# Designing a nanobody against a general stress protein

The target is a general stress protein from Hyphomicrobiales with an FMN-binding split barrel domain: MDEKTTAGAVDHVWEMMDAIRTCMLVTKQGLTLRARPMHAFPSREENCVWFLSDRRGHKDEELPHDPQSALVFSDKTGRDFLSLSGESEVIEDRARIDQLWNDAAAVWWPQGRNDPNIQVLRFLPEQAEYWDGPSSSILVGLRLAAARLAGRPPELGENRKVPLD

The starting binder is a nanobody: EVQLVESGGGLVQPGGSLRLSCAASGFDISSYTMGWFRQAPGQEREFVAAISSGGRYTDYSDSAEGRFTISRDNAKNTVYLQMNSLKPEDTGVYFCARRRQGYPPDSYDVWGQGTQVTVSS

Here is the predicted structure of the unmutated complex.
Amino acid sequence: MDEKTTAGAVDHVWEMMDAIRTCMLVTKQGLTLRARPMHAFPSREENCVWFLSDRRGHKDEELPHDPQSALVFSDKTGRDFLSLSGESEVIEDRARIDQLWNDAAAVWWPQGRNDPNIQVLRFLPEQAEYWDGPSSSILVGLRLAAARLAGRPPELGENRKVPLD
Amino acid sequence: EVQLVESGGGLVQPGGSLRLSCAASGFDISSYTMGWFRQAPGQEREFVAAISSGGRYTDYSDSAEGRFTISRDNAKNTVYLQMNSLKPEDTGVYFCARRRQGYPPDSYDVWGQGTQVTVSS
Repeated sequence: MDEKTTAGAVDHVWEMMDAIRTCMLVTKQGLTLRARPMHAFPSREENCVWFLSDRRGHKDEELPHDPQSALVFSDKTGRDFLSLSGESEVIEDRARIDQLWNDAAAVWWPQGRNDPNIQVLRFLPEQAEYWDGPSSSILVGLRLAAARLAGRPPELGENRKVPLD
Repeated sequence: EVQLVESGGGLVQPGGSLRLSCAASGFDISSYTMGWFRQAPGQEREFVAAISSGGRYTDYSDSAEGRFTISRDNAKNTVYLQMNSLKPEDTGVYFCARRRQGYPPDSYDVWGQGTQVTVSS
């Protein structure tokens, strides 16, 4: 597969998320950034990433004010890195909880799928960047970007090679 | 109906090789991480290898690393396990599986019937 084509780069981003799955979700809290580990459930068909999250982490109070967020993935070998910029939202969706739930998740929620602390979080990726060697990365557009993204964000489906400093 | 069918097992001498195949029907493997597991008599099923949907990322158990290679041919809807330098402790039933996209991570929701691998002198 030619990784440098537009389709190949988008495919690569989604494959990375599915292969690594554990990431740090970075959110804004006032003037500061907070990060925590999350188990990602990427949905390419819906162009989003789903999470089960615990209400006691208070993301339902923080995200409506500052939905800008990032996902950061690093594989277990320390060779593959992926950063996504986008927006996150807490979703009240019991059907999605049931879809994502597995009985082994009772380790995190012993009361089961009906635990009132379970929330669904949806991340809408706008832009992704993964590293293609020691001196460059590949920047990929995944959604029409808000003007707030720095530099010249890629258009939907566009990719370009970015030299590292 | 969603189905996985393994083949390619058999009897082999220590140091020999086998190639297992897993044919999927009723779904497209190109959307899924696929894995191989094995089970020796009286033991629990154990992870052997996994391969990401596009084939870029692989993972192996400690016992498989360096000897086994997982691969996929999405056009044929098939996953493979090349097993080299086989040892008697590799004996067991080998299962192909589709990784579930739910909690917990690394759970599998579709399983084949298995193919027997026996390594004996």

The target site includes a helical stretch bearing His12, Trp14, Glu15, Met16, Asp18 and Ala19. Around it lie strand residues Phe41 and Pro42, loop residues Arg21, Lys76 and Asp80, and the segment from Gln99 to Asp103. Numbering runs sequentially along each chain, without an antibody scheme.

All structures and binding outcomes here are computer predictions, not measurements.

## Candidate 1

Problem: S53T alters CDR2, where Ser53 grazes target Glu15. Q101F alters CDR3, where Gln101 brushes target Phe41 and Leu100. How does the pair compare with the starting design?

Solution: It is predicted to diminish binding greatly, so the start remains the running best. No reliable complex emerges to show which change is responsible.

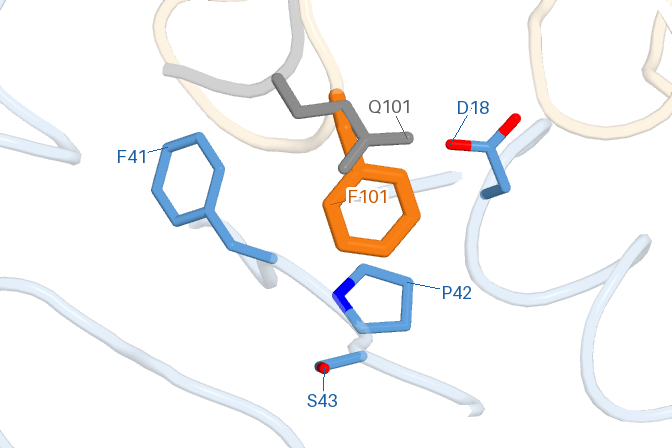
Q101F is overlaid on the earlier pose, with the old side chain gray, the new one orange, and target Asp18, Phe41, Pro42 and Ser43 blue. In every panel, a dashed line is a polar contact in that particular model; the discussion ignores those that don't recur across predictions.

## Candidate 2

Problem: S53D puts a carboxylate where the binder's Ser53 lightly touches target Glu15. What follows?

Solution: Predicted affinity is much lower, and the change is dropped. The binder cannot be placed with confidence, plausibly because target Glu15 and Asp18 repel the added negative charge.

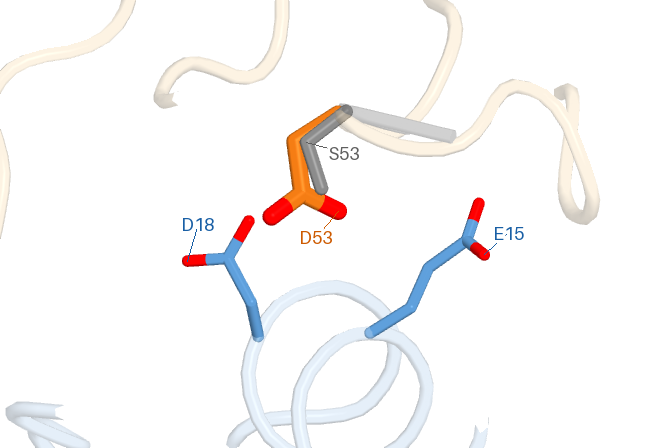
S53D is overlaid on the earlier pose beside target Glu15 and Asp18.

## Candidate 3

Problem: S52G, S53D and G102A come together. In CDR2, Ser52 hydrogen-bonds to target Glu15 and Ser53 grazes it, while CDR3's Gly102 skims target Phe41 and Leu100. How do they fare?

Solution: The trio is predicted to be very harmful and is discarded. It yields no dependable pose. Since S53D alone does similar damage, this says little about the other two changes.

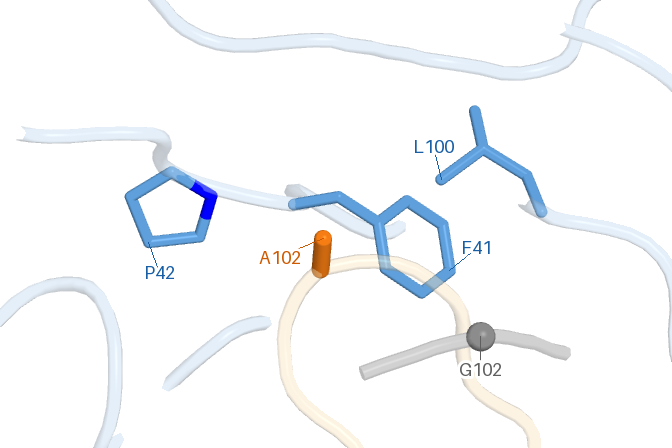
G102A is overlaid on the earlier pose near target Phe41, Pro42 and Leu100.

## Candidate 4

Problem: Y57R replaces a CDR2 tyrosine that hydrogen-bonds to target His12 and rests against Glu15, Met16, Ala19 and Asp80. G102M adds bulk where the binder skims target Phe41 and Leu100. What is the effect?

Solution: Predicted binding falls steeply, and the running best stands. With no trustworthy structure, the cause is open: losing the ring may cost packing, or methionine may crowd CDR3.

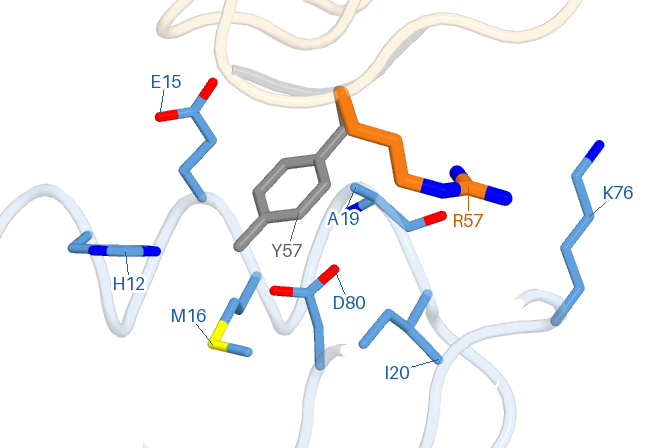
Y57R is overlaid on the earlier pose among target residues including His12, Glu15, Met16 and Asp80.

## Candidate 5

Problem: S53T adds a methyl group to the serine grazing target Glu15. P105V replaces a CDR3 proline lying against target His39. Does the pair help or hurt?

Solution: It is predicted to boost binding and becomes the running best. The binder's Thr53 still only grazes target Glu15, and its Val105 lightly touches target Arg21. These faint contacts do not explain the gain. Removing proline may let CDR3 settle differently, but neither change is tested alone.

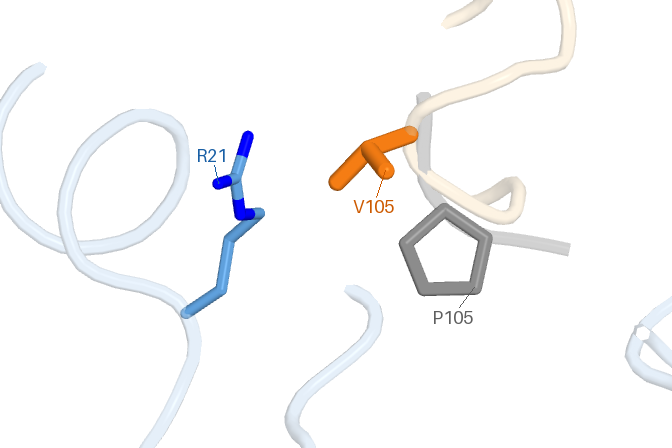
P105V appears beside target Arg21, with the old binder overlaid on the new pose.

## Candidate 6

Problem: G55Y places a large ring on CDR2's Gly55, whose backbone hydrogen-bonds to target Glu15. What happens?

Solution: Predicted affinity is higher, so Tyr55 joins the running best. It keeps the backbone bond and adds no contact of its own. Elsewhere, the binder's Arg56 trades a salt bridge with target Asp80 for packing and a hydrogen bond with His12. Binder Tyr57 also leaves Asp80, while binder Gln101 gains a bond to the backbone of target Arg44. The benefit therefore seems indirect.

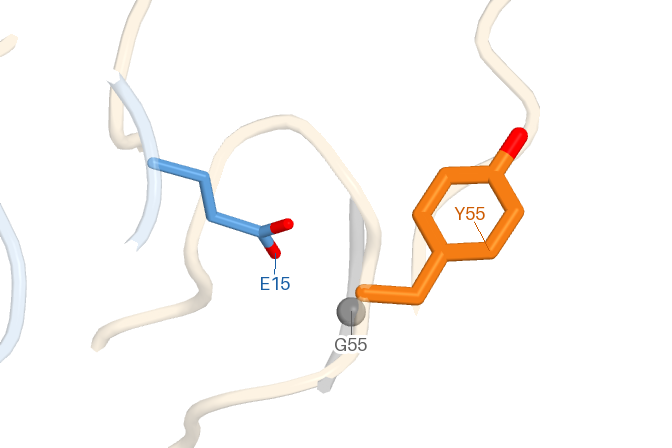
G55Y is shown with target Glu15.

## Candidate 7

Problem: S52N lengthens the CDR2 side chain bonded to target Glu15. Y103L replaces a CDR3 tyrosine that, in the running best, leans on target Gln99 and bonds through its backbone to Arg21. What results?

Solution: Together they are predicted to diminish binding severely, and neither is kept. No convincing pose is found. Asparagine may fit poorly against target Glu15, though this pair cannot separate the two effects.

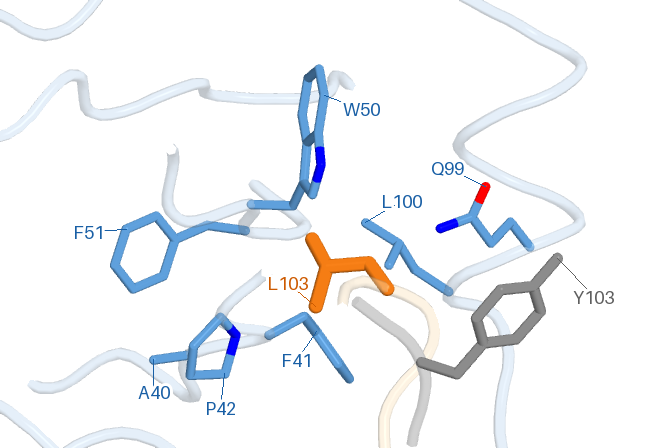
Y103L is overlaid on the earlier pose near target residues including Phe41, Pro42, Gln99 and Leu100.

## Candidate 8

Problem: Y55G, Q101F and Y103L are combined. The binder's Tyr55 makes a backbone bond to target Glu15, and its Gln101 bonds to the backbones of target Arg44 and Glu45 while resting on the latter. Its Tyr103 contacts target Arg21 and Gln99. How does this set compare?

Solution: The set is predicted to be helpful, and all three changes carry forward. Phe101 nestles against target Trp14, Asp18, Pro42 and Arg44, while the binder's Gly55 and Leu103 preserve their predecessors' contacts. In CDR2, Arg56 and Tyr57 regain target Asp80, although CDR3's Gly102 loses bonds to target Pro42 and Gln99.

Burying the phenyl ring is a plausible benefit, but no single change can take the credit. Q101F and Y103L both appear in earlier losing candidates, so the surrounding sequence evidently matters.

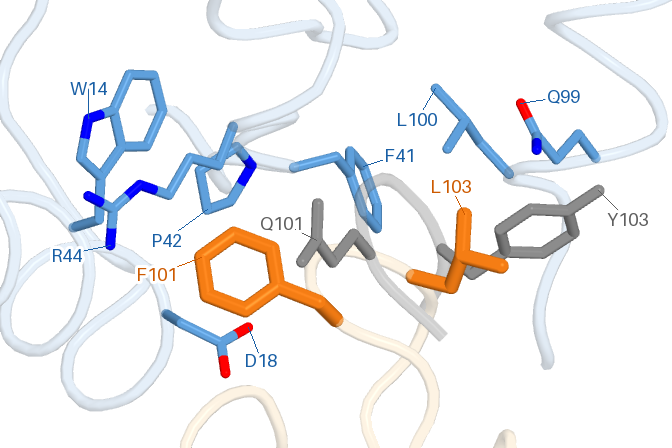
Q101F and Y103L are shown with target residues including Trp14, Asp18, Pro42, Arg44 and Gln99.

## Candidate 9

Problem: P104L replaces the CDR3 proline that sits against target Phe41, Leu100 and Asn102. What does a larger hydrophobic residue do?

Solution: Predicted affinity is far lower, so proline stays. Leu104 merely brushes target Gln99, and the binder's Phe101 loses target Trp14. A new salt bridge from binder Asp106 to target Arg21 does not compensate. Proline probably supplies both a compact fit and a loop shape that positions its neighbors.

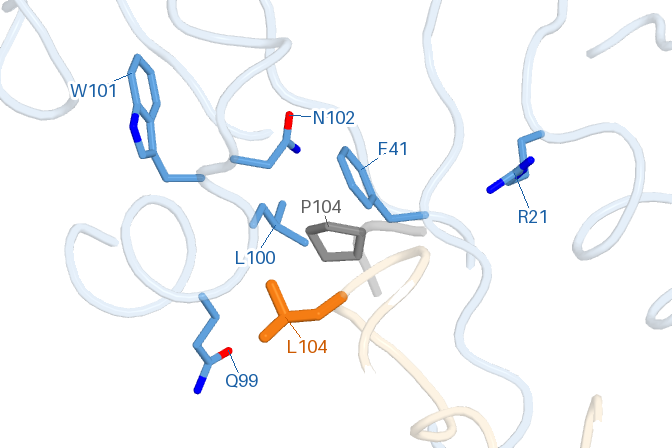
P104L is shown with target residues including Phe41, Gln99, Leu100 and Asn102.

## Candidate 10

Problem: The binder's Tyr57 now lies across target His12, Glu15, Met16, Ala19, Asp75 and Asp80, hydrogen-bonding to the last. How does Y57K fare among these partly acidic neighbors?

Solution: It is predicted to be very harmful and is rejected. The model gives no reliable arrangement. As the arginine in candidate 4 also suggests, a flexible cation seems a poor substitute for a broad aromatic face.

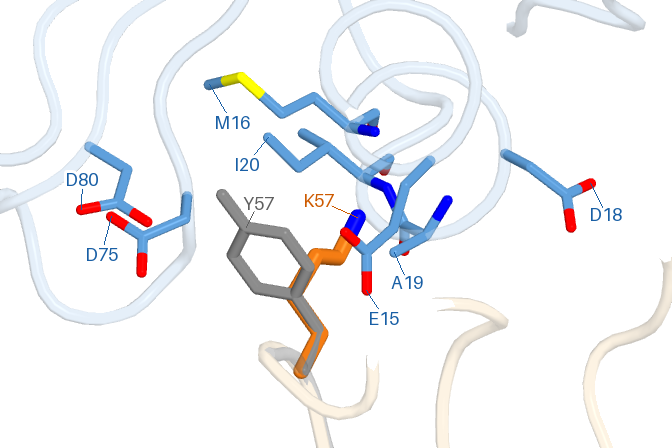
Y57K is overlaid on the earlier pose among target residues including Glu15, Met16, Ala19 and Asp80.

## Candidate 11

Problem: R56E and G102D introduce two acids. CDR2's Arg56 forms a salt bridge with target Asp80, rests on His12 and bonds to the backbone of Asp132, while its own backbone bonds to Glu15. The backbone of CDR3's Gly102 now bonds to target Asp18. What is the outcome?

Solution: The pair is predicted to diminish binding sharply, leaving the running best unchanged. No pose is dependable, but either acid could be repelled by a nearby target aspartate.

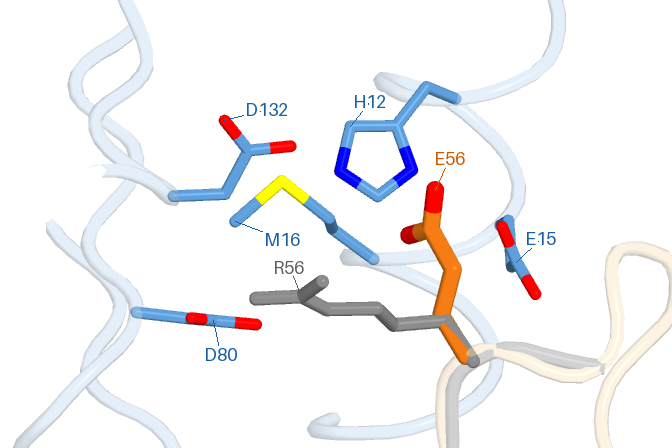
R56E is overlaid on the earlier pose near target His12, Glu15, Met16, Asp80 and Asp132.

## Candidate 12

Problem: R56G removes the CDR2 side chain that reaches target His12, Asp80 and Asp132. How does the design respond?

Solution: Predicted affinity is much lower, and arginine is retained. The complex is too uncertain to read. Because no acid is added here, the loss suggests that arginine's own contacts matter, although glycine may also loosen the loop.

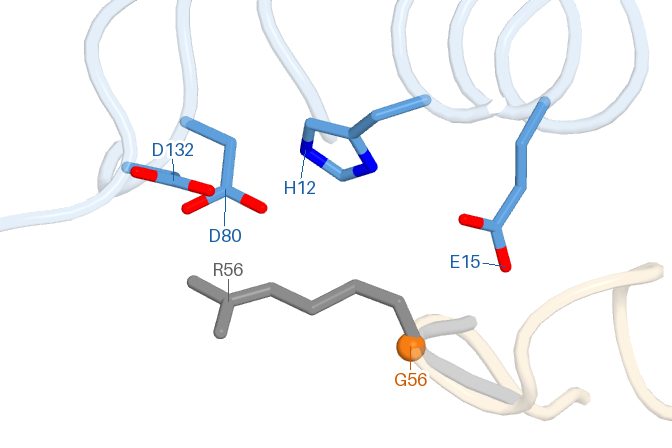
R56G is overlaid on the earlier pose near target His12, Glu15, Asp80 and Asp132.

## Candidate 13

Problem: D59S neutralizes a CDR2 aspartate that forms a salt bridge with target Lys76 in the starting design but now hardly reaches it. What does this do?

Solution: The change is predicted to be harmless but brings no clear gain, so the running best keeps Asp59. Ser59 has no persistent target contact, and the binder's Arg56 and Tyr57 slip off target His12 and Asp75, respectively. Position 59 appears peripheral in this pose.

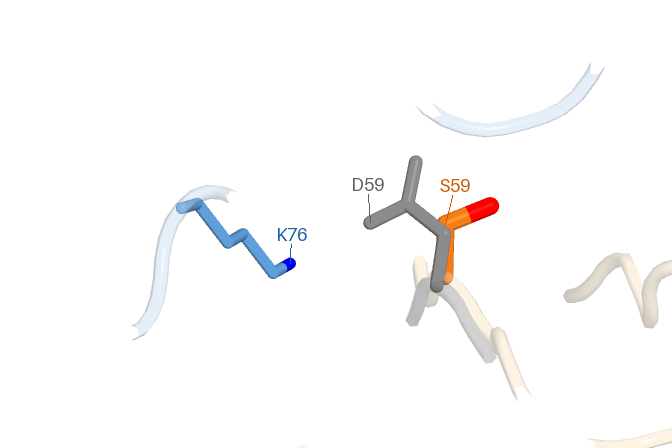
D59S is shown with target Lys76.

## Candidate 14

Problem: S52H puts an imidazole in place of the CDR2 serine that presses against target Glu15 and hydrogen-bonds to it. Which way does the prediction move?

Solution: Predicted affinity is lower, so serine stays. His52 rests on target Ala19 instead, and target Glu15 loses its bonds to the backbones of binder Gly55 and Arg56, along with its contact with binder Tyr57. The larger ring probably displaces the glutamate from its cradle in CDR2.

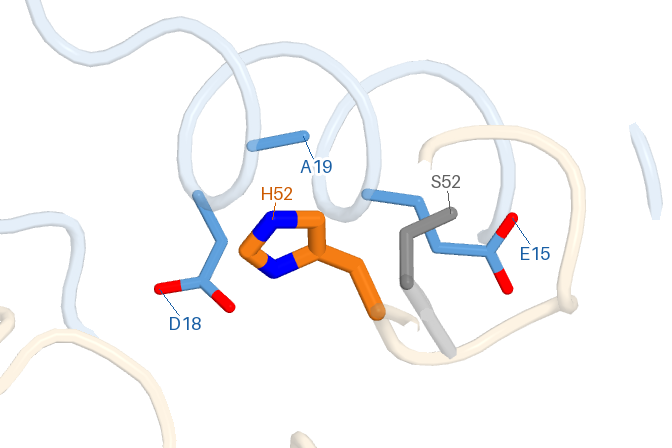
S52H is shown with target Glu15, Asp18 and Ala19.

## Candidate 15

Problem: G102T adds a branched side chain to the CDR3 glycine whose backbone bonds to target Asp18. What comes of it?

Solution: It is predicted to be highly harmful and is set aside. Thr102 only brushes target Phe41. The binder's Phe101 loses target Asp18, and its Leu103 gains packing against Phe41 but gives up the backbone bond to target Arg21. Glycine likely permits a close approach or turn that side chains obstruct, consistent with the losing combinations containing alanine, methionine or aspartate here.

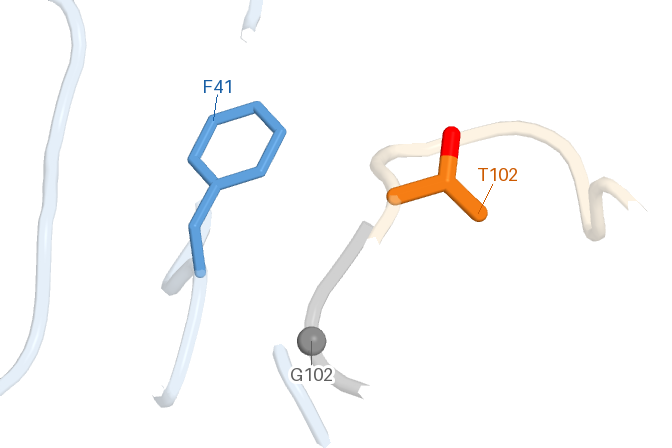
G102T appears beside target Phe41, with the old binder overlaid on the new pose.

## The final design

The overall best is candidate 8: EVQLVESGGGLVQPGGSLRLSCAASGFDISSYTMGWFRQAPGQEREFVAAISTGGRYTDYSDSAEGRFTISRDNAKNTVYLQMNSLKPEDTGVYFCARRRFGLPVDSYDVWGQGTQVTVSS

It carries S53T, Q101F, Y103L and P105V. Its predicted affinity is far higher than the start's, and its interface is modelled with confidence.

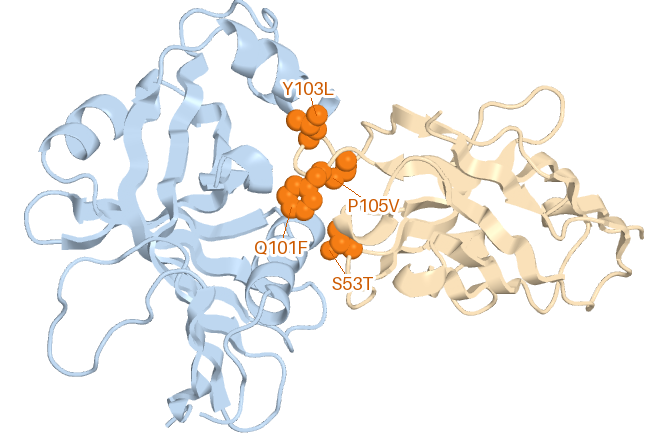
The whole final complex shows the target in pale blue and the binder in pale orange, with side chains that differ from the start as orange spheres.

## What this target wants from a binder

The predictions favor a CDR2 that cradles target Glu15 with a small hydroxyl side chain at binder position 52 and the backbone of positions 54 to 56. Beside this cradle, they favor the long, positive Arg56 reaching target Asp80 and the aromatic Tyr57 covering the helix. The binder's Thr33 and Arg99 hold target Asp18 in both the starting and final models, though neither is varied.

In CDR3, the favored arrangement has an aromatic Phe101 against target Trp14 and Pro42, glycine at 102 and proline at 104. The binder's aliphatic Leu103 and Val105, like its Thr53, are supported only in combination with other changes. Position 55 accepts glycine or tyrosine, and position 59 accepts aspartate or serine.

The predictions argue against an acid at binder position 53, bulk at 52, a side chain at 102, loss of Arg56, a flexible cation in place of Tyr57, and leucine in place of Pro104.